Researcher: The target is a bacterial uracil phosphoribosyltransferase: MENIINVKNPALTNIVTKLRDINTDSYLFRKYISEAGRILLLEALKDEKTVEKKVKIWVGEYRFPEIEEERYVFIPIMRAGLPMLDGVFEVLKNAKAGFLAIKRNEETLESVLYYDRVPPLEGKNAVILDPMVATGGSLDYAVKVIKKKNPEKIISLNIIGAPEGLKRIAEKHPEIKVYIAQIDERLNDKGYIIPGIGDAGDRAFNTE

The starting binder is a nanobody, numbered sequentially along its chain: EVQLVESGGGLVQAGGSLRLSCVASGINIDDDSLAWYRQPPGNERDWVATINWLGTTYADSVKGRFTVSRDNAKNTLYLQMNSLEPEDTATYYCWDAYGPIWGQGTLVTVSS

In silico complex, binder last:
């Protein structure tokens, strides 16, 4: 699974451990999710191309490299992906944001789109934000929706995943890159990541 | 169309061994995440063992006694159960995370 990049960084590992801790309250949980998003994006951008921009500096005008931030569209998957948005905007302040709300039908396990406010993606790099990849169903569906908007490329930033969901994404969408902080042991029969962090949305927003 | 069918259950004495099979049809189980679950009489379904692309994992209650494996040529998942105890009495189910898909189960009764 060459398109699944397990980001090895001890600082990110510390954040994942904080997210696991049941004593981490919702305020800190959201802050840790945001910081994980920031670190994951830095890793995703390390090989990105820059363009030269004219900059007025103290000795005149010179050309210096910058990432074209406006070519990036952050797409949090509602609702657990929202806190990641703050972190990634600290890296690319002039990026755009779009929003997807996807819910899984509990009987069929099929995804249903509730809300799509994603701008046109022609010529853009789409960056999906979702803390968890459990079954992979939500991410699979999000990628399909985003592909119809013709982005230049799609990357996904995820904090924790089950081997099952990540394999599904790697096989169905070999052309996207997934940056993930932690791959956990397994998925249980209720669709939870084991050992996991519980329900990220509920923990982030006090709805347990 | 897509099915998982368990077999190999039966009555066995405590201390004995039994091998369960789960034959898949309509799907290819190569490198899928597959698991065994069991439901003791009158109780909830419990996880037993998983095999996925990271390897195998086991519930504490069966570790060292049970071994999960697969034969991709036969599209079959196995559970080798050794040193069986009466507490292992249950209906054993095969589960494929893709889908997900459950088998119909095979009954194992361990007598003292």
């Amino acid at each position: 699974m060459e398109n699944i990049i397990n980001v090895k960084n001890p600082a990110l590992t510390n954040i994942v451990t904080k997210l696991r801790d049941i004593n981490t309250d919702s305020y800190l949980f959201r802050k840790y999710i945001s910081e994980a998003g920031r670190i994951l994006l830095l890793e995703a951008l390390k090989d990105e191309k820059t363009v030269e921009k004219k900059v007025k500096i103290w000795v005149g005008e010179y050309r210096f490299p910058e990432i074209e931030e406006e070519r990036y569209v952050f797409i949090p998957i509602m609702r657990a992906g929202l806190p990641m948005l703050d972190g990634v905007f600290e890296v690319l302040k002039n990026a755009k944001a779009g929003f997807l709300a996807i819910k899984r039908n509990e009987e069929t396990l099929e995804s249903v789109l509730y809300y799509d406010r994603v701008p046109p993606l022609e010529g853009k790099n789409a960056v999906i934000l979702d803390p968890m990849v459990a079954t992979g169903g939500s991410l699979d569906y999000a990628v399909k929706v985003i592909k119809k908007k013709n982005p230049e490329k799609i990357i996904s930033l995820n904090i924790i995943g089950a081997p099952e969901g990540l394999k599904r994404i790697a096989e169905k969408h070999p052309e996207i890159k997934v940056y993930i902080a932690q791959i956990d042991e397994r998925l249980n029969d209720k669709g939870y990541i084991i050992p996991g962090i519980g329900d990220a949305g509920d923990r982030a927003f006090n709805t347990e | 169309e897509v099915q998982l069918v368990e077999s190999g259950g039966g009555l066995v004495q405590a201390g004995g061994s039994l091998r369960l099979s789960c034959v898949a049809s309509g799907i290819n189980i190569d490198d899928d995440s597959l698991a065994w679950y069991r439901q003791p009489p009158g109780n909830e379904r419990d996880w037993v063992a998983t095999i996925n692309w990271l390897g195998t994992t086991y519930a504490d209650s069966v570790k060292g006694r049970f071994t999960v494996s697969r034969d991709n040529a036969k599209n079959t998942l196995y559970l080798q159960m050794n040193s069986l105890e009466p507490e292992d009495t249950a209906t054993y189910y095969c589960w494929d995370a893709y889908g997900p898909i459950w088998g119909q189960g095979t009954l194992v009764t361990v007598s003292s």

Every structure and binding outcome here is computed, and none is measured.

The first design is Leu54Ile/Thr57Pro, in CDR2. The binder's Leu54 rests on the target's helical Pro163, and Thr57 on its strand residue Glu185. Is this predicted to be a better binder?

Modeller: Yes, it is, and it becomes the reference, with both substitutions carried forward. Ile54 keeps Pro163 and adds the target's Ile183, while Pro57 stays against Glu185. Isoleucine may fit this hydrophobic patch better and proline may stiffen the loop, but their contributions can't be separated.

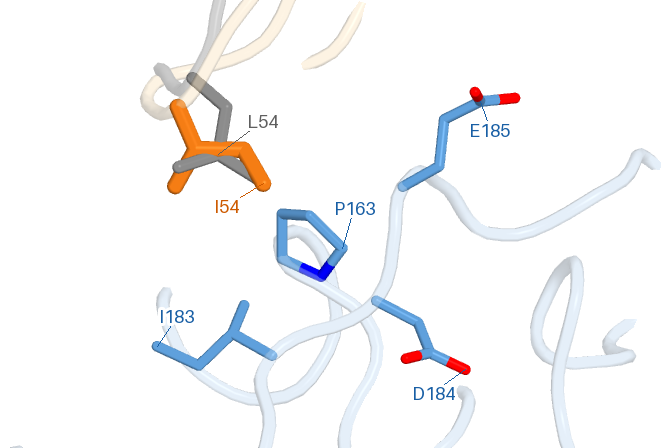
Leu54Ile beside the target's Pro163, Ile183 and Glu185, with the old side chain gray, the new one orange and target residues blue. Throughout, dashed lines are the polar contacts of just the one model drawn; some don't hold up in repeat predictions, and the text doesn't count them.

Researcher: Take Asn52Gly/Tyr98Arg. Asn52 contacts the target's Pro163 and hydrogen-bonds to its Glu185 backbone, while Tyr98, in CDR3, grazes its Lys167 and Arg168. What is the predicted consequence?

Modeller: Decline, and a steep one. No reliable binding mode emerges, so reasons are tentative. Glycine can't make the side-chain hydrogen bond, and arginine would bring positive charge toward two basic residues.

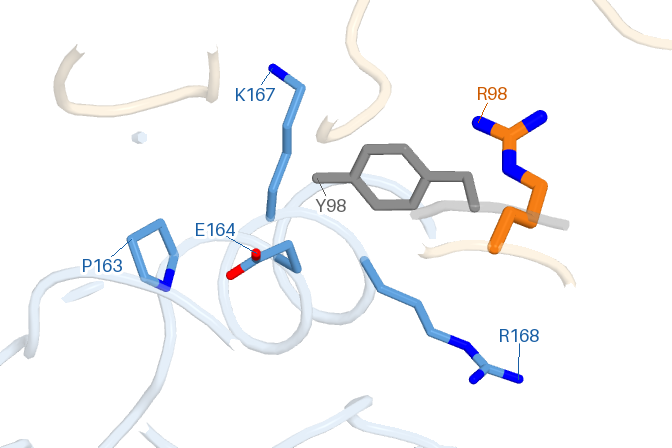
Tyr98Arg near the target's Glu164, Lys167 and Arg168.

Researcher: Pro57Ala/Tyr98Met replaces the ring against the target's Glu185 and the tyrosine skimming its Lys167 and Arg168. Is it likely to gain or lose affinity?

Modeller: Likely to lose a great deal. Its position on the target is uncertain. Alanine could loosen CDR2, and methionine lacks an aromatic face, but the old contacts hardly explain so large a drop.

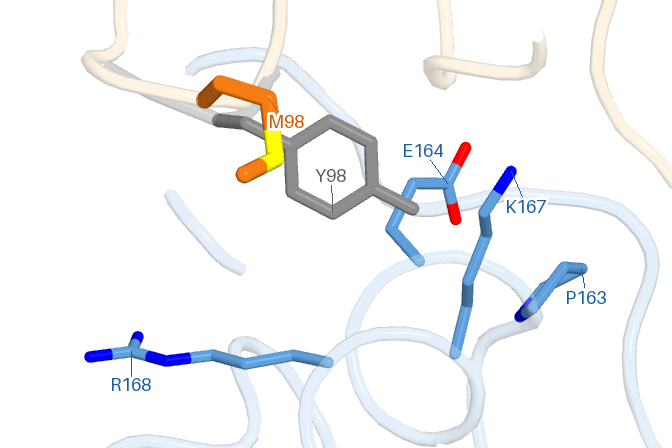
Tyr98Met, laid onto the reference pose, near the target's Lys167 and Arg168.

Researcher: In Asp32Glu/Ile54Asp, the original CDR1 aspartate just brushes the target's Lys167, and Ile54 lies against its Pro163 and Ile183. Is this expected to enhance or reduce affinity?

Modeller: It is expected to reduce it sharply. The binder shifts, Glu32 finds no lasting partner, and Asp54 keeps only Pro163. A carboxylate plausibly suits this hydrophobic patch poorly, especially with the target's Asp184 and Glu185 nearby, though Glu32 may contribute too.

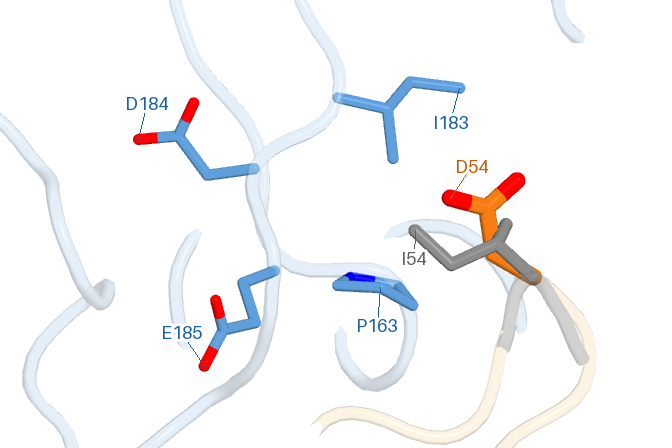
Ile54Asp beside the target's Pro163, Ile183, Asp184 and Glu185.

Researcher: Consider Asn52Gly/Ala97Gly. Asn52 links the target's Pro163 and Glu185 backbone, and Ala97, in CDR3, touches its Glu164. Is the interaction likely to be reinforced?

Modeller: No, likely badly undermined, with no trustworthy arrangement of the complex. Two glycines remove contact surface and probably make both loops floppier. Both designs with Gly52 fare very poorly, which casts suspicion on it without isolating it.

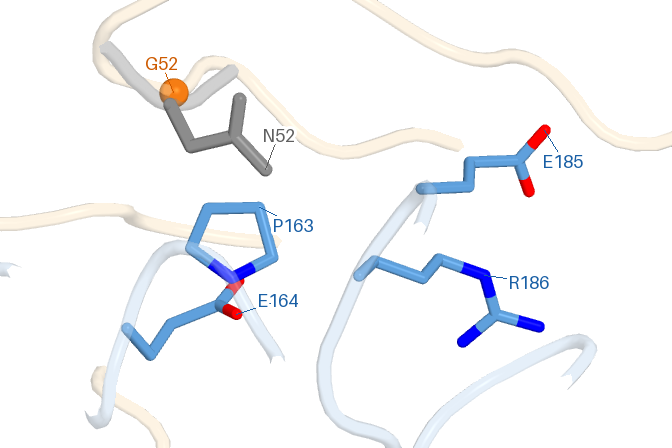
Asn52Gly, laid onto the reference pose, near the target's Pro163, Glu164 and Glu185.

Researcher: Asp31Tyr/Ser33Thr alters CDR1. Asp31 has a backbone hydrogen bond with the target's Lys167, and Ser33 both touches and hydrogen-bonds to its Glu164. Harmful or helpful?

Modeller: Harmful, by the prediction. Tyr31 preserves the backbone bond, while Thr33 touches Glu164 without bonding to it. Elsewhere, the binder's Thr50 lets go of the target's Arg186, Ile54 of Ile183, and Ala97 of Glu164. Such scattered losses suggest that the added bulk changes how the binder sits.

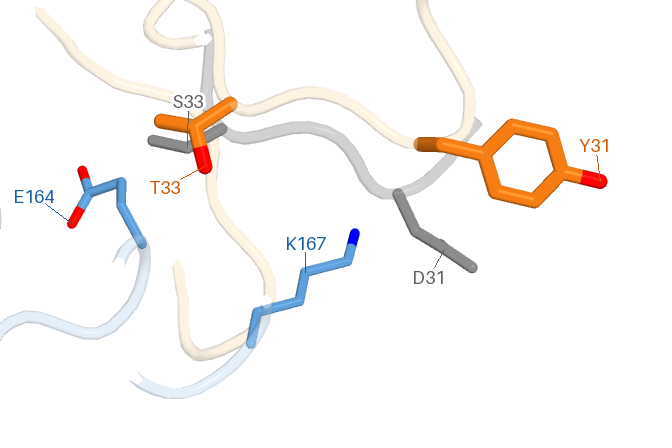
Asp31Tyr/Ser33Thr beside the target's Glu164 and Lys167.

Researcher: Ser33Asn/Gly99Thr replaces that serine bonded to the target's Glu164, along with a CDR3 glycine that has no regular partner. Is it predicted to bind better than the reference?

Modeller: Yes, and it becomes the new reference, adding both substitutions to Ile54 and Pro57. Asn33 touches Glu164 without a hydrogen bond, and Thr99 makes no lasting contact. However, the binder's Asn52 now hydrogen-bonds to Glu164, and Tyr98 settles against the target's Arg168. The benefit may be indirect, through better placement of neighbouring residues, and could come from either substitution.

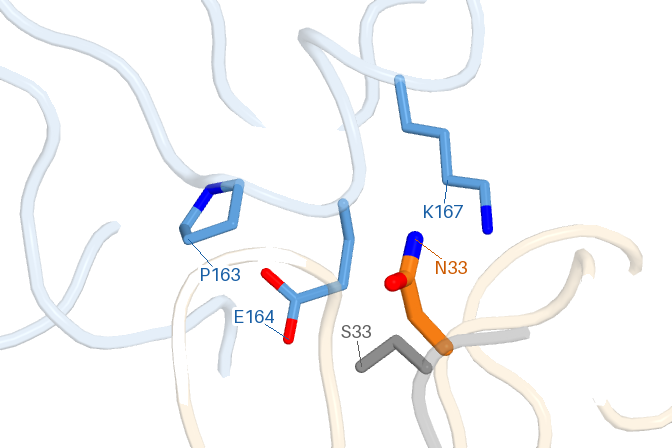
Ser33Asn near the target's Pro163, Glu164 and Lys167.

Researcher: What about Trp53Tyr/Pro57His? Trp53, in CDR2, contacts the target's Met1, Pro163, Lys167 and Ile183 and hydrogen-bonds to the Pro163 backbone. Pro57 meets Glu185. What verdict describes the predicted effect?

Modeller: Decline, by a wide margin. Tyr53 loses Ile183 and the hydrogen bond, while His57 still meets Glu185. The Asn52 bond to Glu164 goes, as do the contacts of Ile54 with Ile183 and Ala97 with Glu164. The binder's Asp31 gains a salt bridge with Lys167, and Ile54 reaches Glu185, apparently without compensating. Tyrosine may be unable to match the indole's breadth and NH placement, though losing proline could also matter.

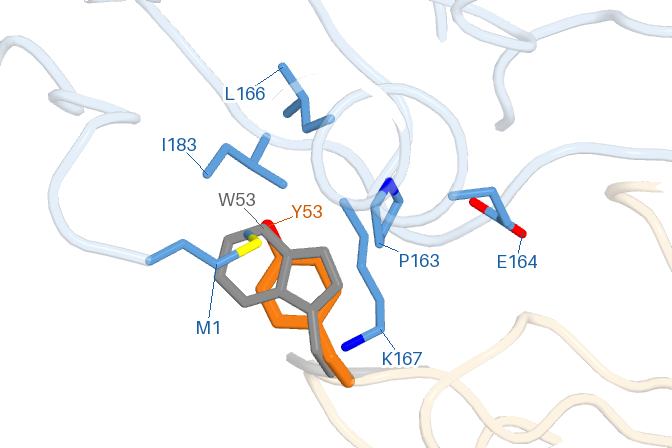
Trp53Tyr among the target's Met1, Pro163, Lys167 and Ile183.

Researcher: Asn33Gln/Pro57Met changes the residues lying against the target's Glu164 and Glu185, respectively. Is a gain or a loss of affinity likely?

Modeller: A large loss is likely, and the binder can't be placed with confidence. Both replacements are longer and more flexible, so they may fit poorly where compact residues sit close to the target.

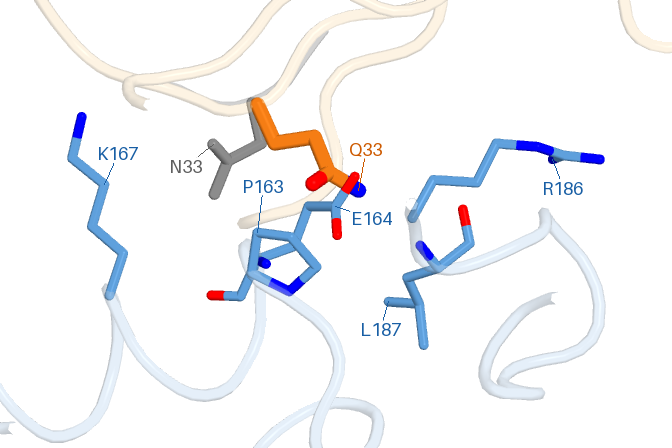
Asn33Gln, laid onto the reference pose, near the target's Pro163, Glu164 and Lys167.

Researcher: Ile54Leu/Pro57Thr restores the starting residues where isoleucine touches the target's Pro163 and Ile183 and proline touches its Glu185. Is that expected to be enhancing or reducing?

Modeller: Expected to reduce affinity. Leu54 contacts only Pro163, and Thr57 keeps Glu185. This mirrors the first design, so the isoleucine and proline pair is favored with or without Asn33 and Thr99, perhaps partly through the contact with Ile183.

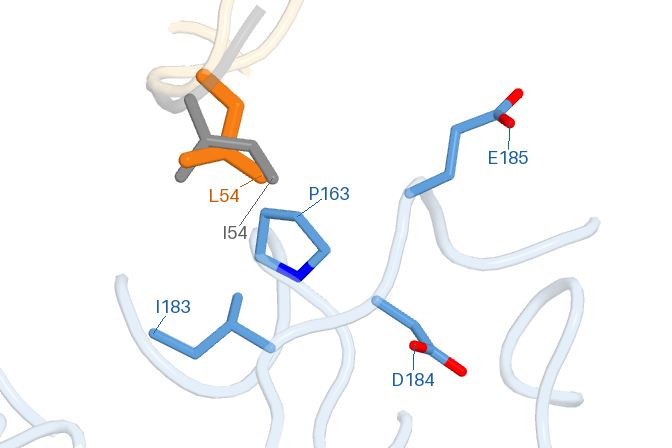
Ile54Leu beside the target's Pro163, Ile183 and Glu185.

Researcher: In Asp31Arg/Thr50Ile, the old aspartate has its backbone bond with the target's Lys167 but lies near the like-charged Glu171. Thr50, in CDR2, leans on the target's Arg186. Is the interaction likely to be strengthened?

Modeller: No, likely much weakened. Arg31 only skims Lys167 and Glu171, forming no salt bridge and losing the backbone bond. Ile50 keeps Arg186 and adds Glu164, whose hydrogen bond with Asn52 disappears. A larger hydrophobic group may crowd that carboxylate, while arginine may exchange repulsion from Glu171 for repulsion from Lys167.

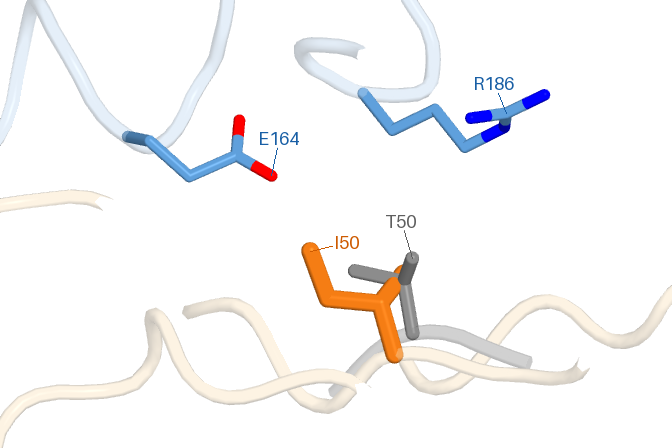
Thr50Ile near the target's Glu164 and Arg186.

Researcher: Now Asn52Thr/Ile54Leu. Asn52 touches the target's Pro163 and hydrogen-bonds to both Glu164 and the Glu185 backbone, while Ile54 covers Pro163 and Ile183. Does this help or harm?

Modeller: It is predicted to do considerable harm. Thr52 keeps Pro163 but makes neither hydrogen bond. Leu54 retains both contacts this time, yet Trp53 loses Ile183 and Ala97 loses Glu164. Threonine's shorter side chain probably can't bridge helix and strand as the amide does, although leucine may share the cost.

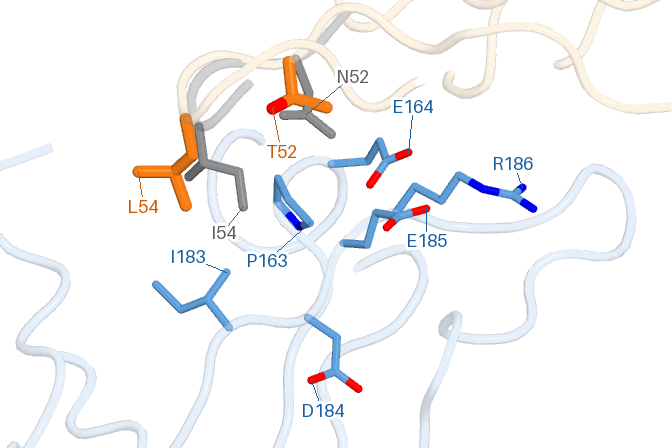
Asn52Thr/Ile54Leu near the target's Pro163, Glu164, Ile183 and Glu185.

Researcher: Asn52Tyr/Trp53Ile replaces the asparagine bridging the target's Glu164 and Glu185, and the tryptophan spanning its Met1, Pro163, Lys167 and Ile183. Is this a better binder in the prediction?

Modeller: No, a far poorer one, without a dependable binding mode. Tyrosine may be too large for the asparagine's place, and isoleucine offers neither the indole's broad face nor its hydrogen-bond donor.

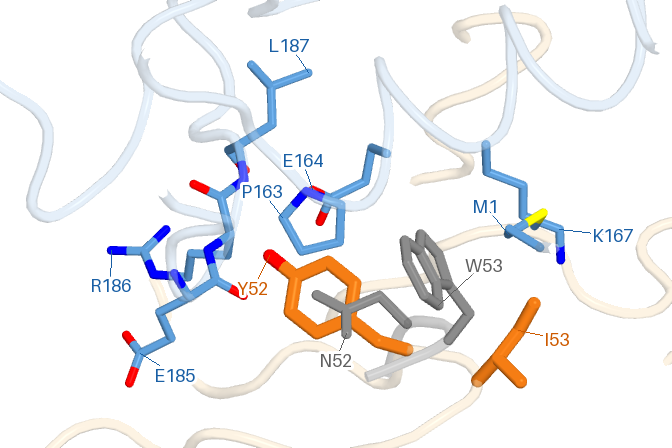
Asn52Tyr/Trp53Ile, laid onto the reference pose, near the target's Met1, Pro163, Glu164, Lys167 and Glu185.

Researcher: Asn33Asp/Asn52Phe changes both asparagines at the target's Glu164, the first touching it and the second bonding to it and to the Glu185 backbone. What is the computed consequence?

Modeller: Decline, a severe one. Where the binder would sit is unclear. Asp33 would put negative charge beside Glu164, and a phenyl ring can't replace the amide's hydrogen bonds, so either could be responsible.

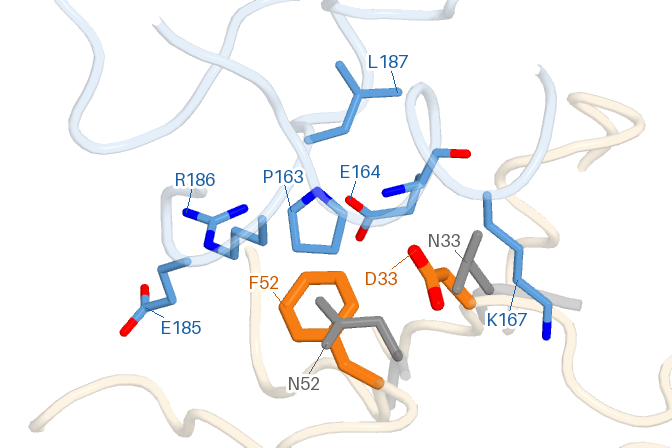
Asn33Asp/Asn52Phe, laid onto the reference pose, near the target's Pro163, Glu164 and Glu185.

Researcher: With Asp32Asn/Asn33Phe, the outgoing aspartate lightly touches the target's Lys167 and the outgoing asparagine rests on its Glu164. Is affinity likely to rise or fall?

Modeller: Likely to fall. Asn32 has no consistent partner. Phe33 reaches both Glu164 and Lys167, but the Asn52 bond to Glu164 is lost. The ring seems to find room at the expense of that polar contact, and neutralizing Asp32 may remove some attraction to Lys167.

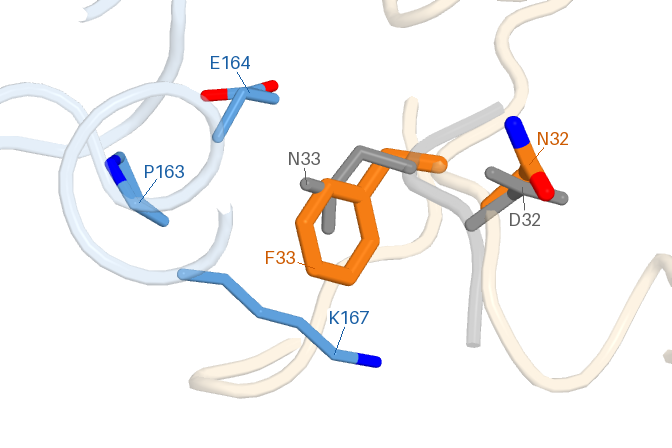
Asp32Asn/Asn33Phe near the target's Pro163, Glu164 and Lys167.

Researcher: Which design is best overall?

Modeller: The one carrying Ser33Asn/Leu54Ile/Thr57Pro/Gly99Thr. It is predicted to bind far better than the starting nanobody, with moderate confidence in its interface.

Its sequence is: EVQLVESGGGLVQAGGSLRLSCVASGINIDDDNLAWYRQPPGNERDWVATINWIGTPYADSVKGRFTVSRDNAKNTLYLQMNSLEPEDTATYYCWDAYTPIWGQGTLVTVSS

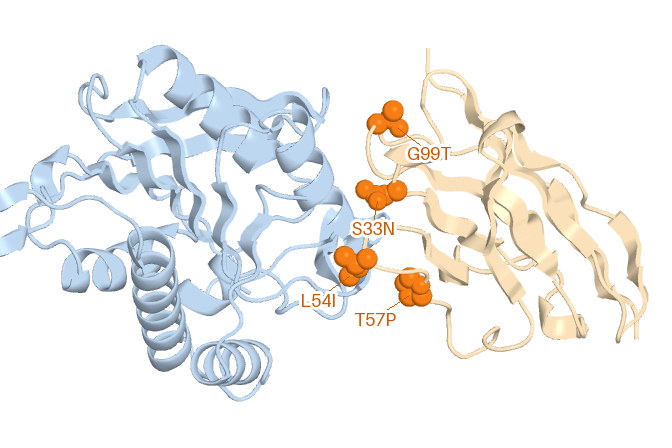
The final complex, with the target pale blue, the binder pale orange and the side chains that differ from the start as orange spheres.

Researcher: What does this target want from a binder?

Modeller: The predictions favor a CDR2 fitted closely around the target's Pro163. That means an asparagine at binder position 52 bonding to Glu164 and the Glu185 backbone, a broad tryptophan at 53, and hydrophobic Ile54 reaching Ile183, paired with compact Pro57 against Glu185. Around Glu164 they favor modest, uncharged residues, namely Asn33, Thr50 and Ala97, with Thr99 accompanying Asn33 and Tyr98 lying against the target's Arg168.

The binder's Tyr37, Trp95 and Trp102 meet the target's Asp189, and Trp47 meets its Arg186, though these aromatic residues are never varied.

The predictions argue against replacing Asn52 or Trp53, placing acids at 33 or 54, and adding bulk that disturbs the hydrogen bond to Glu164. Because every design changes two residues, these preferences for single positions remain inferences.